Mutating a minibinder against a Formosa ribosomal subunit interface protein

The target was the ribosomal subunit interface protein from Formosa.

Target sequence: MELQFEYVNIPKNNYFEYLAEEHLNPLAKKFPIVIEAKVLFKVENTSVNIDNVCLINLKTKESSIVVEAHETSIEQAIHKTSKSLENELQNTYKNN

Starting binder sequence: QSPERFDDSLRAAYNLAAPLLPGAEPEDVMEYAKMLAEASDRGDRAEIERVHRAVVERARREQ

The two are predicted to dock like this:
């Protein structure tokens, strides 16, 4: 699976990329229709808290799936978006 | 590479490791975070994997 990373308001971080690969590569093995993923990491500062955002645009041979999560840590945002992608892929490509 | 960039990398690594080890002392989490930030800044994928696996293994033992 081909992975592309983008960053908004945070510098590039190779550990974030490692974590995203650890979550996404198993999905590509489980669902061979997956071609690539574009992963965006963003930190948003509000007046009351810091919001960590992971957005993944997953492209398959048939369509695109976009998921997004806002969490208290980038790890949780990666985990939640990866779980959402798995659920979407199972619903679309494993149903009867 | 500036000292300010490393401080950002360290803070990011700490924020990733701390939720994985909720029962660990902050000093232990900081030690993992330093190793991860150093490896991350130099792009050392093997060291990132080694340290992250150590964090995950410790988390399993502490559940």
């Amino acid at each position: 699976m081909e992975l592309q990373f983008e960053y908004v308001n945070i510098p590039k971080n190779n550990y974030f990329e490692y974590l995203a690969e650890e979550h996404l590569n198993p999905l590509a093995k489980k669902f061979p229709i997956v071609i690539e993923a574009k992963v965006l990491f963003k930190v948003e500062n509000t007046s009351v808290n810091i919001d960590n955002v992971c957005l993944i645009n997953l492209k398959t041979k048939e369509s695109s799936i976009v998921v997004e999560a806002h969490e208290t840590s980038i790890e949780q945002a990666i985990h939640k978006t990866s779980k959402s992608l798995e659920n979407e892929l199972q619903n679309t490509y494993k149903n009867n | 590479q500036s000292p300010e960039r490393f401080d950002d990398s360290l803070r990011a690594a700490y924020n990733l490791a701390a939720p994985l080890l909720p029962g660990a002392e902050p000093e232990d989490v900081m030690e993992y975070a330093k190793m991860l930030a150093e490896a991350s800044d130099r792009g050392d994928r093997a060291e990132i994997e080694r340290v992250h696996r150590a964090v995950v293994e410790r988390a399993r033992r502490e559940q």

Every structure and binding effect described here was predicted by computation, not measured.

Trial 1 put A12M and S40Q into the starting binder, the first parent. According to the prediction, the pair made it far worse at holding the target. A12, on helix 1, had rested against target F16. S40, on helix 2, had hydrogen-bonded to target N13 and the backbone of N14 and Y15. The variant could not be placed reliably. Glutamine may have been too long for those bonds, but neither mutation was tested alone.

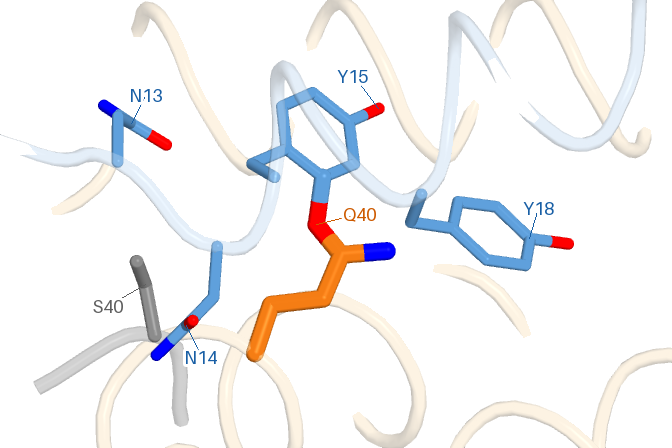
S40Q beside target N13, N14, Y15 and Y18, with the old side chain gray, the new one orange and target residues blue. Throughout, dashed lines are the polar contacts of just the one model drawn; the text follows the consensus of the predictions, so the two can differ.

In trial 2, R5D with L16K was predicted to weaken binding greatly. On helix 1, R5 had only grazed target P11, while L16 had lain against target Y15, F16, L19 and E75. No dependable complex emerged. A charged lysine plausibly suited that mostly hydrophobic patch poorly, though the charge reversal at position 5 could have contributed.

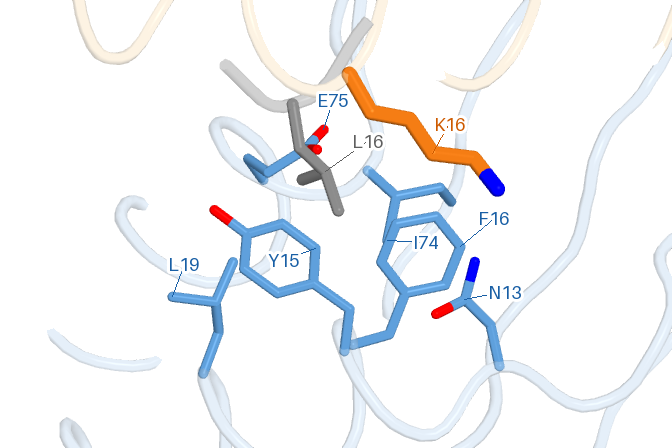
L16K among target Y15, F16, L19, I74 and E75.

Trial 3 combined S40H and R45K, and predicted affinity sank far below the parent's. R45, on helix 3, had leaned on target Y18 and formed a salt bridge with target E21. Lysine kept that charge, whereas histidine put a ring where a small serine had bonded to the target backbone. That made S40H the likelier culprit, although there was no trustworthy bound model to check.

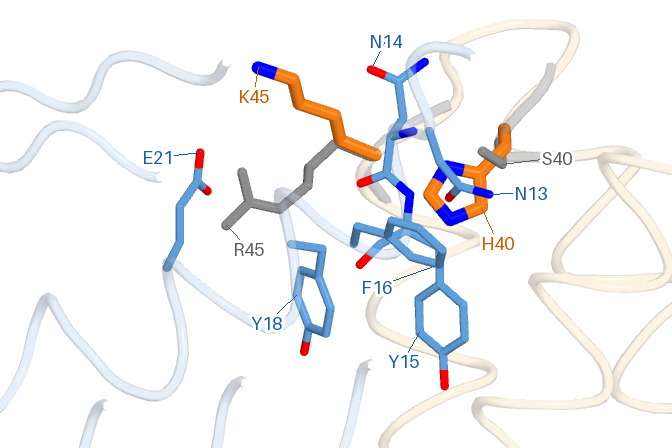
S40H and R45K laid onto the parent's pose, near target N13, N14, Y15, Y18 and E21.

With A13E in trial 4, modelled binding appeared diminished. The helix 1 alanine had only brushed target Y15, and the variant's placement was uncertain. Even a lightly contacting position can matter, here perhaps because a carboxylate had to shed water next to an aromatic ring with no positive partner.

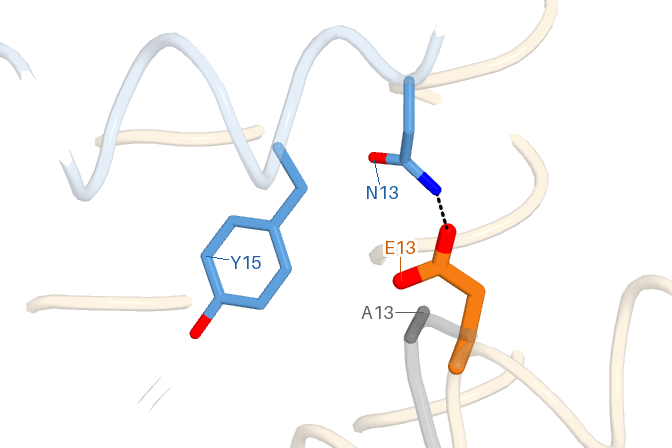
A13E next to target N13 and Y15.

What N15E and S40D produced in trial 5 was much weaker predicted binding. Binder N15 had made no lasting contact in the parent, so suspicion fell on position 40. Aspartate cannot normally donate a hydrogen bond as serine does, and its charge is costly to bury. With two mutations and no settled complex, this remained an inference.

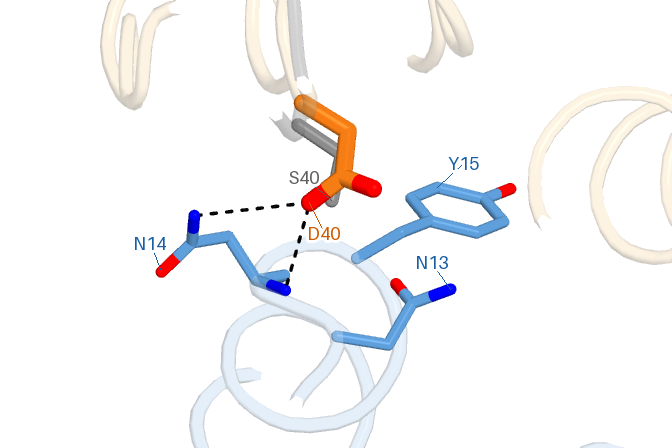
S40D beside target N13, N14 and Y15.

In trial 6, the A13I and L36W variant, computed recognition of the target was far poorer. L36, on helix 2, had pressed against target Y15, the same ring that binder A13 brushed. Enlarging both neighbours may have crowded that tyrosine, but the prediction gave no clear binding arrangement, and the two effects could not be separated.

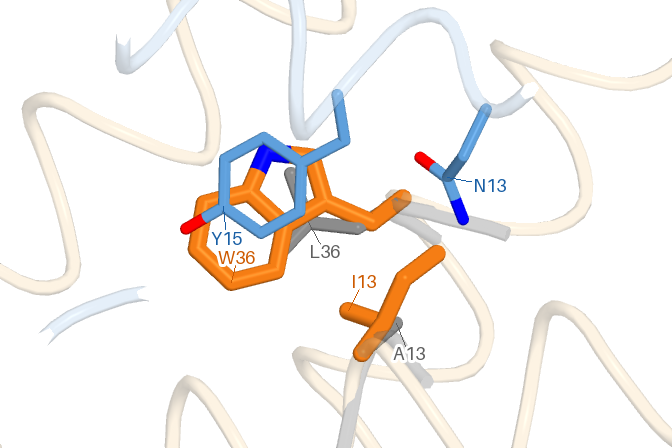
A13I and L36W laid onto the parent's pose, with target N13 and Y15.

Trial 7 introduced I48W and E49I on helix 3, which according to the prediction left the binder much worse at holding the target. I48 had nestled among target N14, Y15 and Y18, while E49 had touched only Y18. The new contacts could not be assigned. Position 48 was the more enclosed, so tryptophan probably lacked room there.

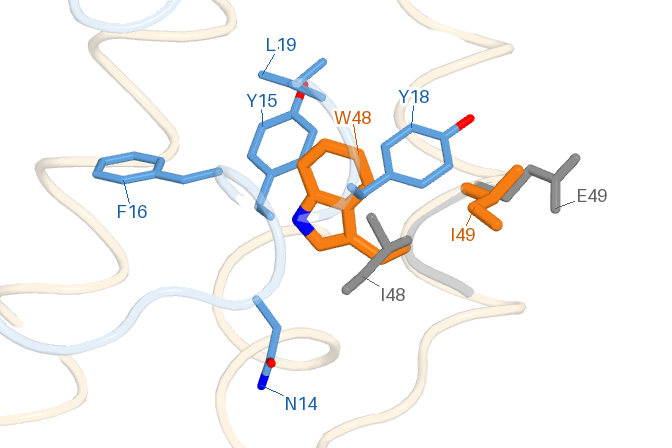
I48W and E49I laid onto the parent's pose, near target N14, Y15, Y18 and L19.

In trial 8, L16S was predicted to strengthen binding greatly, and this variant became the parent. Serine stayed against target Y15 and E75 but gave up leucine's contacts with target F16 and L19. Elsewhere, binder R53 gained a salt bridge to target E22. Losing hydrophobic contact is not an obvious route to improvement. A small, neutral, polar residue may have suited the neighbourhood of target E75, or let the helices settle better than a long side chain did.

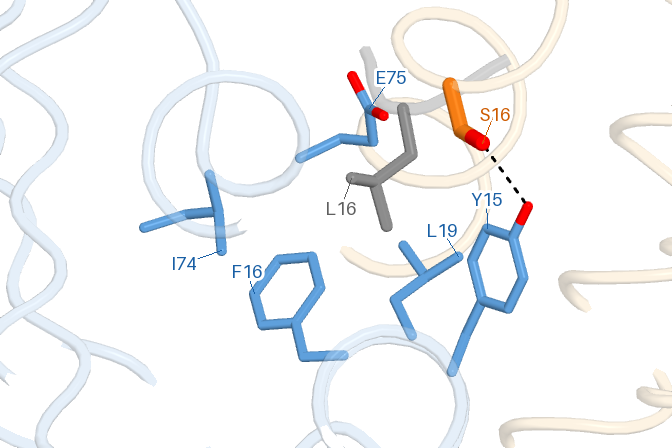
L16S among target Y15, F16, L19, I74 and E75.

Trial 9 added A12L, and predicted affinity rose above the parent's, so it was carried forward with L16S. Leucine met target F16 just as alanine had, while binder S16 lost its contact with target Y15. The larger hydrophobic side chain presumably covered more of the phenylalanine ring.

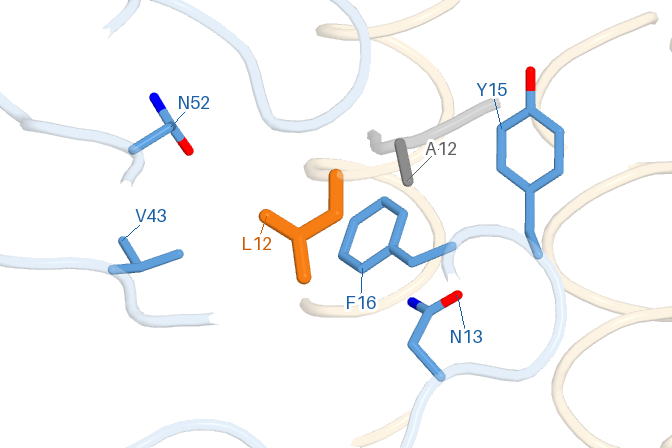
A12L with target N13, Y15, F16, V43 and N52.

With I48Y and E49L in trial 10, modelled binding appeared sharply diminished, and no convincing complex formed. As in trial 7, an aromatic ring replaced the isoleucine lodged among target N14, Y15 and Y18, and a hydrophobic residue replaced the glutamate beside target Y18. Crowding at position 48 would explain both results, though neither trial isolated it.

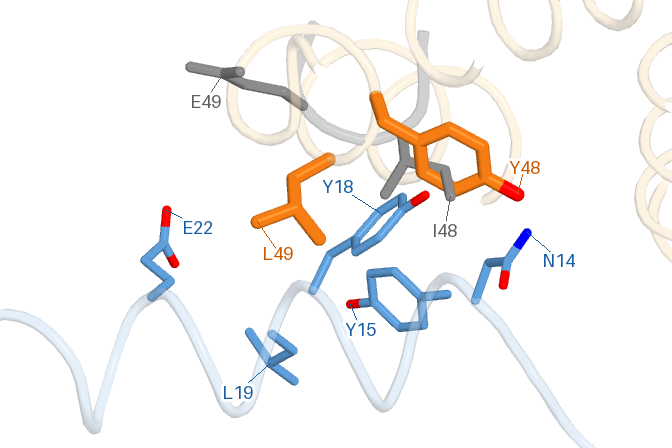
I48Y and E49L near target N14, Y15, Y18, L19 and E22.

What S40F produced in trial 11 was far weaker predicted binding. The parent's serine had touched target Y15 in addition to hydrogen-bonding with target N13, N14 and Y15. Phenylalanine had no hydroxyl and much more bulk, and the variant found no reliable fit. This single mutation supported the idea that losing S40 had also hurt the earlier pairs.

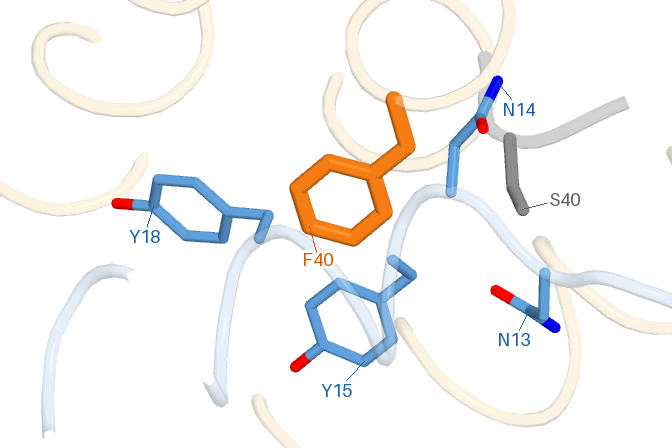
S40F beside target N13, N14, Y15 and Y18.

Trial 12 combined D8M and A13I on helix 1, and computed recognition of the target was far better. Both joined L16S and A12L in the new parent. Neither old residue had held a consistent contact, but M8 now lay on target I10 and P11, and I13 on target N13, Y15 and F16. Binder R5 also reached target P11, L12 reached target V43, and S40 shifted its packing from target Y15 to N14.

A broader hydrophobic face on helix 1 was the likely reason, with the credit belonging to the pair. A13I had also been present in trial 6, which pointed to L36W as the problem there, although the parents differed.

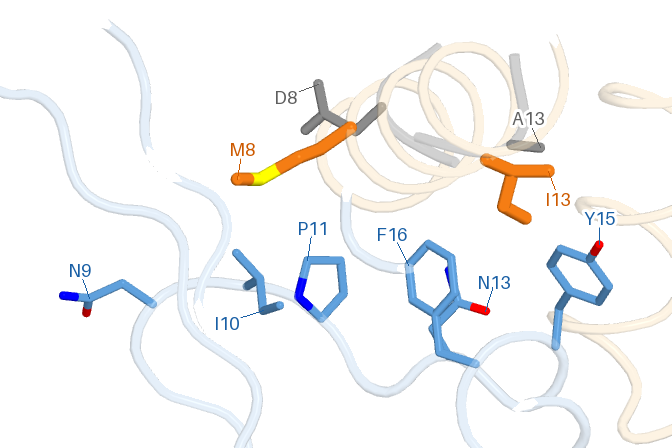
D8M and A13I with target N9, I10, P11, N13, Y15 and F16.

According to the prediction for trial 13, E49R made the binder no better or worse at holding the target, and the parent was kept. Arginine lay against target Y18 as glutamate had. The tolerance of a charge reversal suggested that this contact relied on the side chain's carbon stem more than its tip.

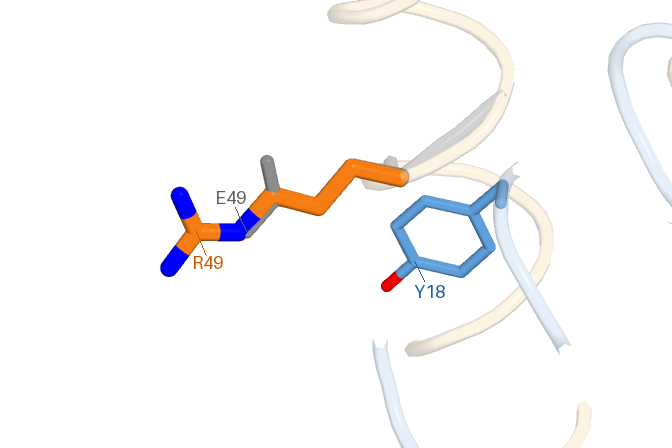
E49R next to target Y18.

In trial 14, L36K was predicted to weaken binding greatly. Lysine kept leucine's contact with target Y15 and even added a hydrogen bond to it, so the contacts alone did not explain the loss. One possibility was that partly burying a charge cost far more than the new bond returned.

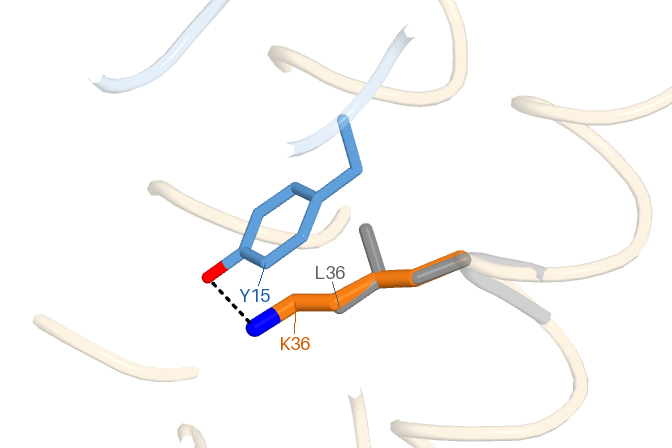
L36K next to target Y15.

Trial 15 tested R45K alone, and predicted affinity stayed about level with the parent's, so it was not adopted. Lysine preserved the salt bridge to target E21 but lost the contact with target Y18, and binder S40 lost its bond to the backbone of target Y15. Positive charge seemed sufficient at position 45, which further implicated S40H in trial 3.

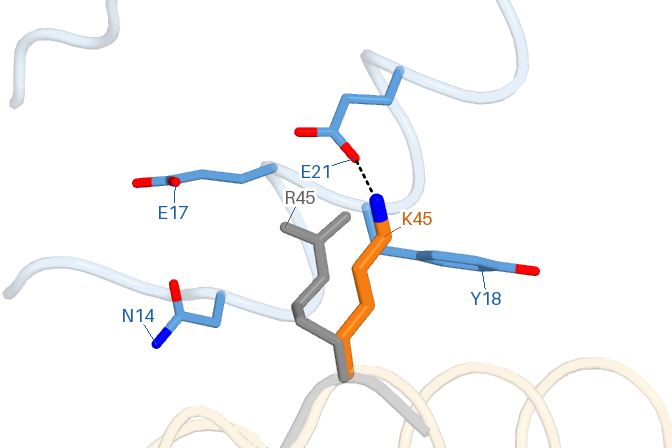
R45K with target N14, E17, Y18 and E21.

With E49K in trial 16, modelled binding appeared essentially unaffected, and the parent stood. Lysine still rested on target Y18, while binder R45 left that ring and gained a salt bridge to target E17. Again, the sign of the charge at position 49 seemed to matter little.

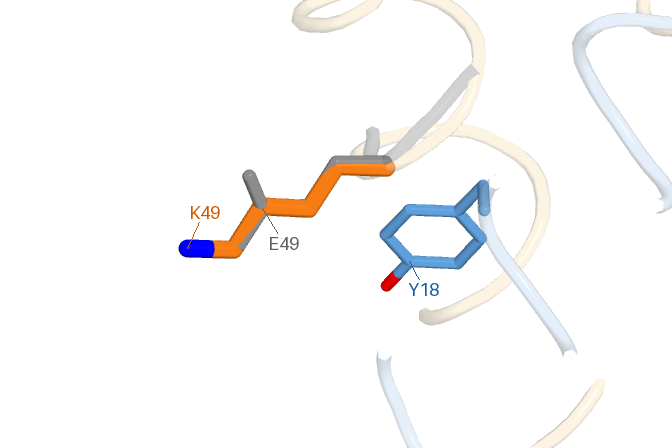
E49K next to target Y18.

What M8E and E49D produced in trial 17 was largely unaltered predicted binding, and neither was kept. E8 held on to target P11 but not I10. D49 still touched target Y18 and added a hydrogen bond to it, but sat near the like charge of target E22. Binder L20 gained contact with target E75, L12 lost target V43, and R45 traded target Y18 for a salt bridge to E17. Gains and losses may have cancelled, or methionine may have been the lesser contributor in trial 12.

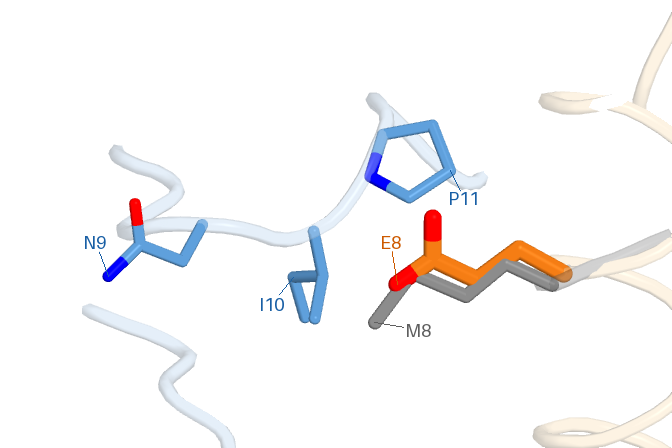
M8E beside target N9, I10 and P11.

In trial 18, the H52V variant, computed recognition of the target was poorer. H52, on helix 3, had hydrogen-bonded to target Y15 and fitted against target Y15, Y18 and L19. Valine still touched both tyrosines but lost the bond and the reach to L19, and binder S16 lost contact with target E75. Histidine probably suited the site by offering both a flat ring and a polar atom.

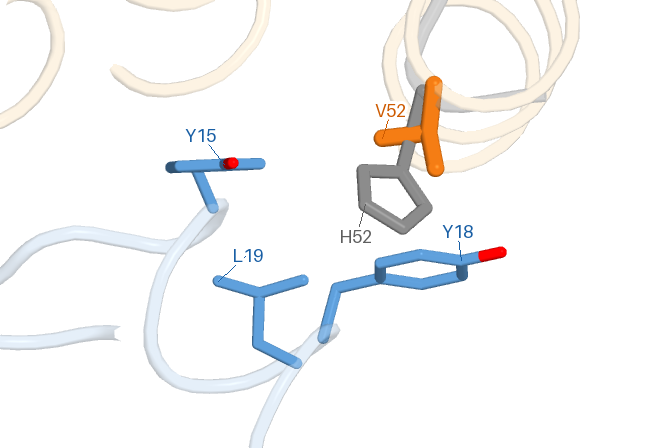
H52V with target Y15, Y18 and L19.

The best design overall was the trial 12 variant, carrying D8M, A12L, A13I and L16S. It was predicted to bind far better than the starting binder, with a confidently modelled interface.

Its sequence: QSPERFDMSLRLIYNSAAPLLPGAEPEDVMEYAKMLAEASDRGDRAEIERVHRAVVERARREQ

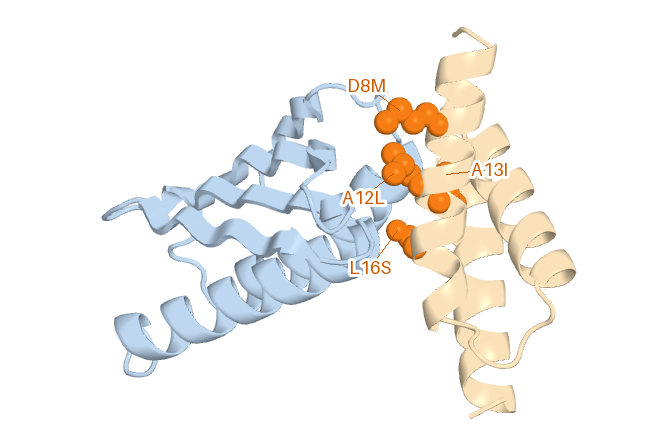
The whole final complex, with the target pale blue, the binder pale orange and the side chains that differ from the start as orange spheres.

The predictions favored a binder that surrounded target Y15 and its neighbours F16 and Y18 with medium-sized hydrophobic residues: L12 and I13 on helix 1, L36 on helix 2 and I48 on helix 3. Binder M8 extended this face to target I10 and P11, though it seemed replaceable. The favored polar residues were S40, bonded to target N13 and the adjoining backbone, and H52, bonded to target Y15. Position 16 did best with a small serine, which in the final model hydrogen-bonded to the backbone of target I74 and E75, while binder N15 bonded to the backbone of target T72. Either arginine or lysine served at binder position 45 opposite target E21, and position 49 accepted either charge.

The predictions disfavored glutamate at binder position 13, lysine at 36, valine at 52 and every variant that replaced S40. Large aromatics at 36 or 48 and lysine at 16 also looked worth avoiding, although these were tested only alongside other mutations.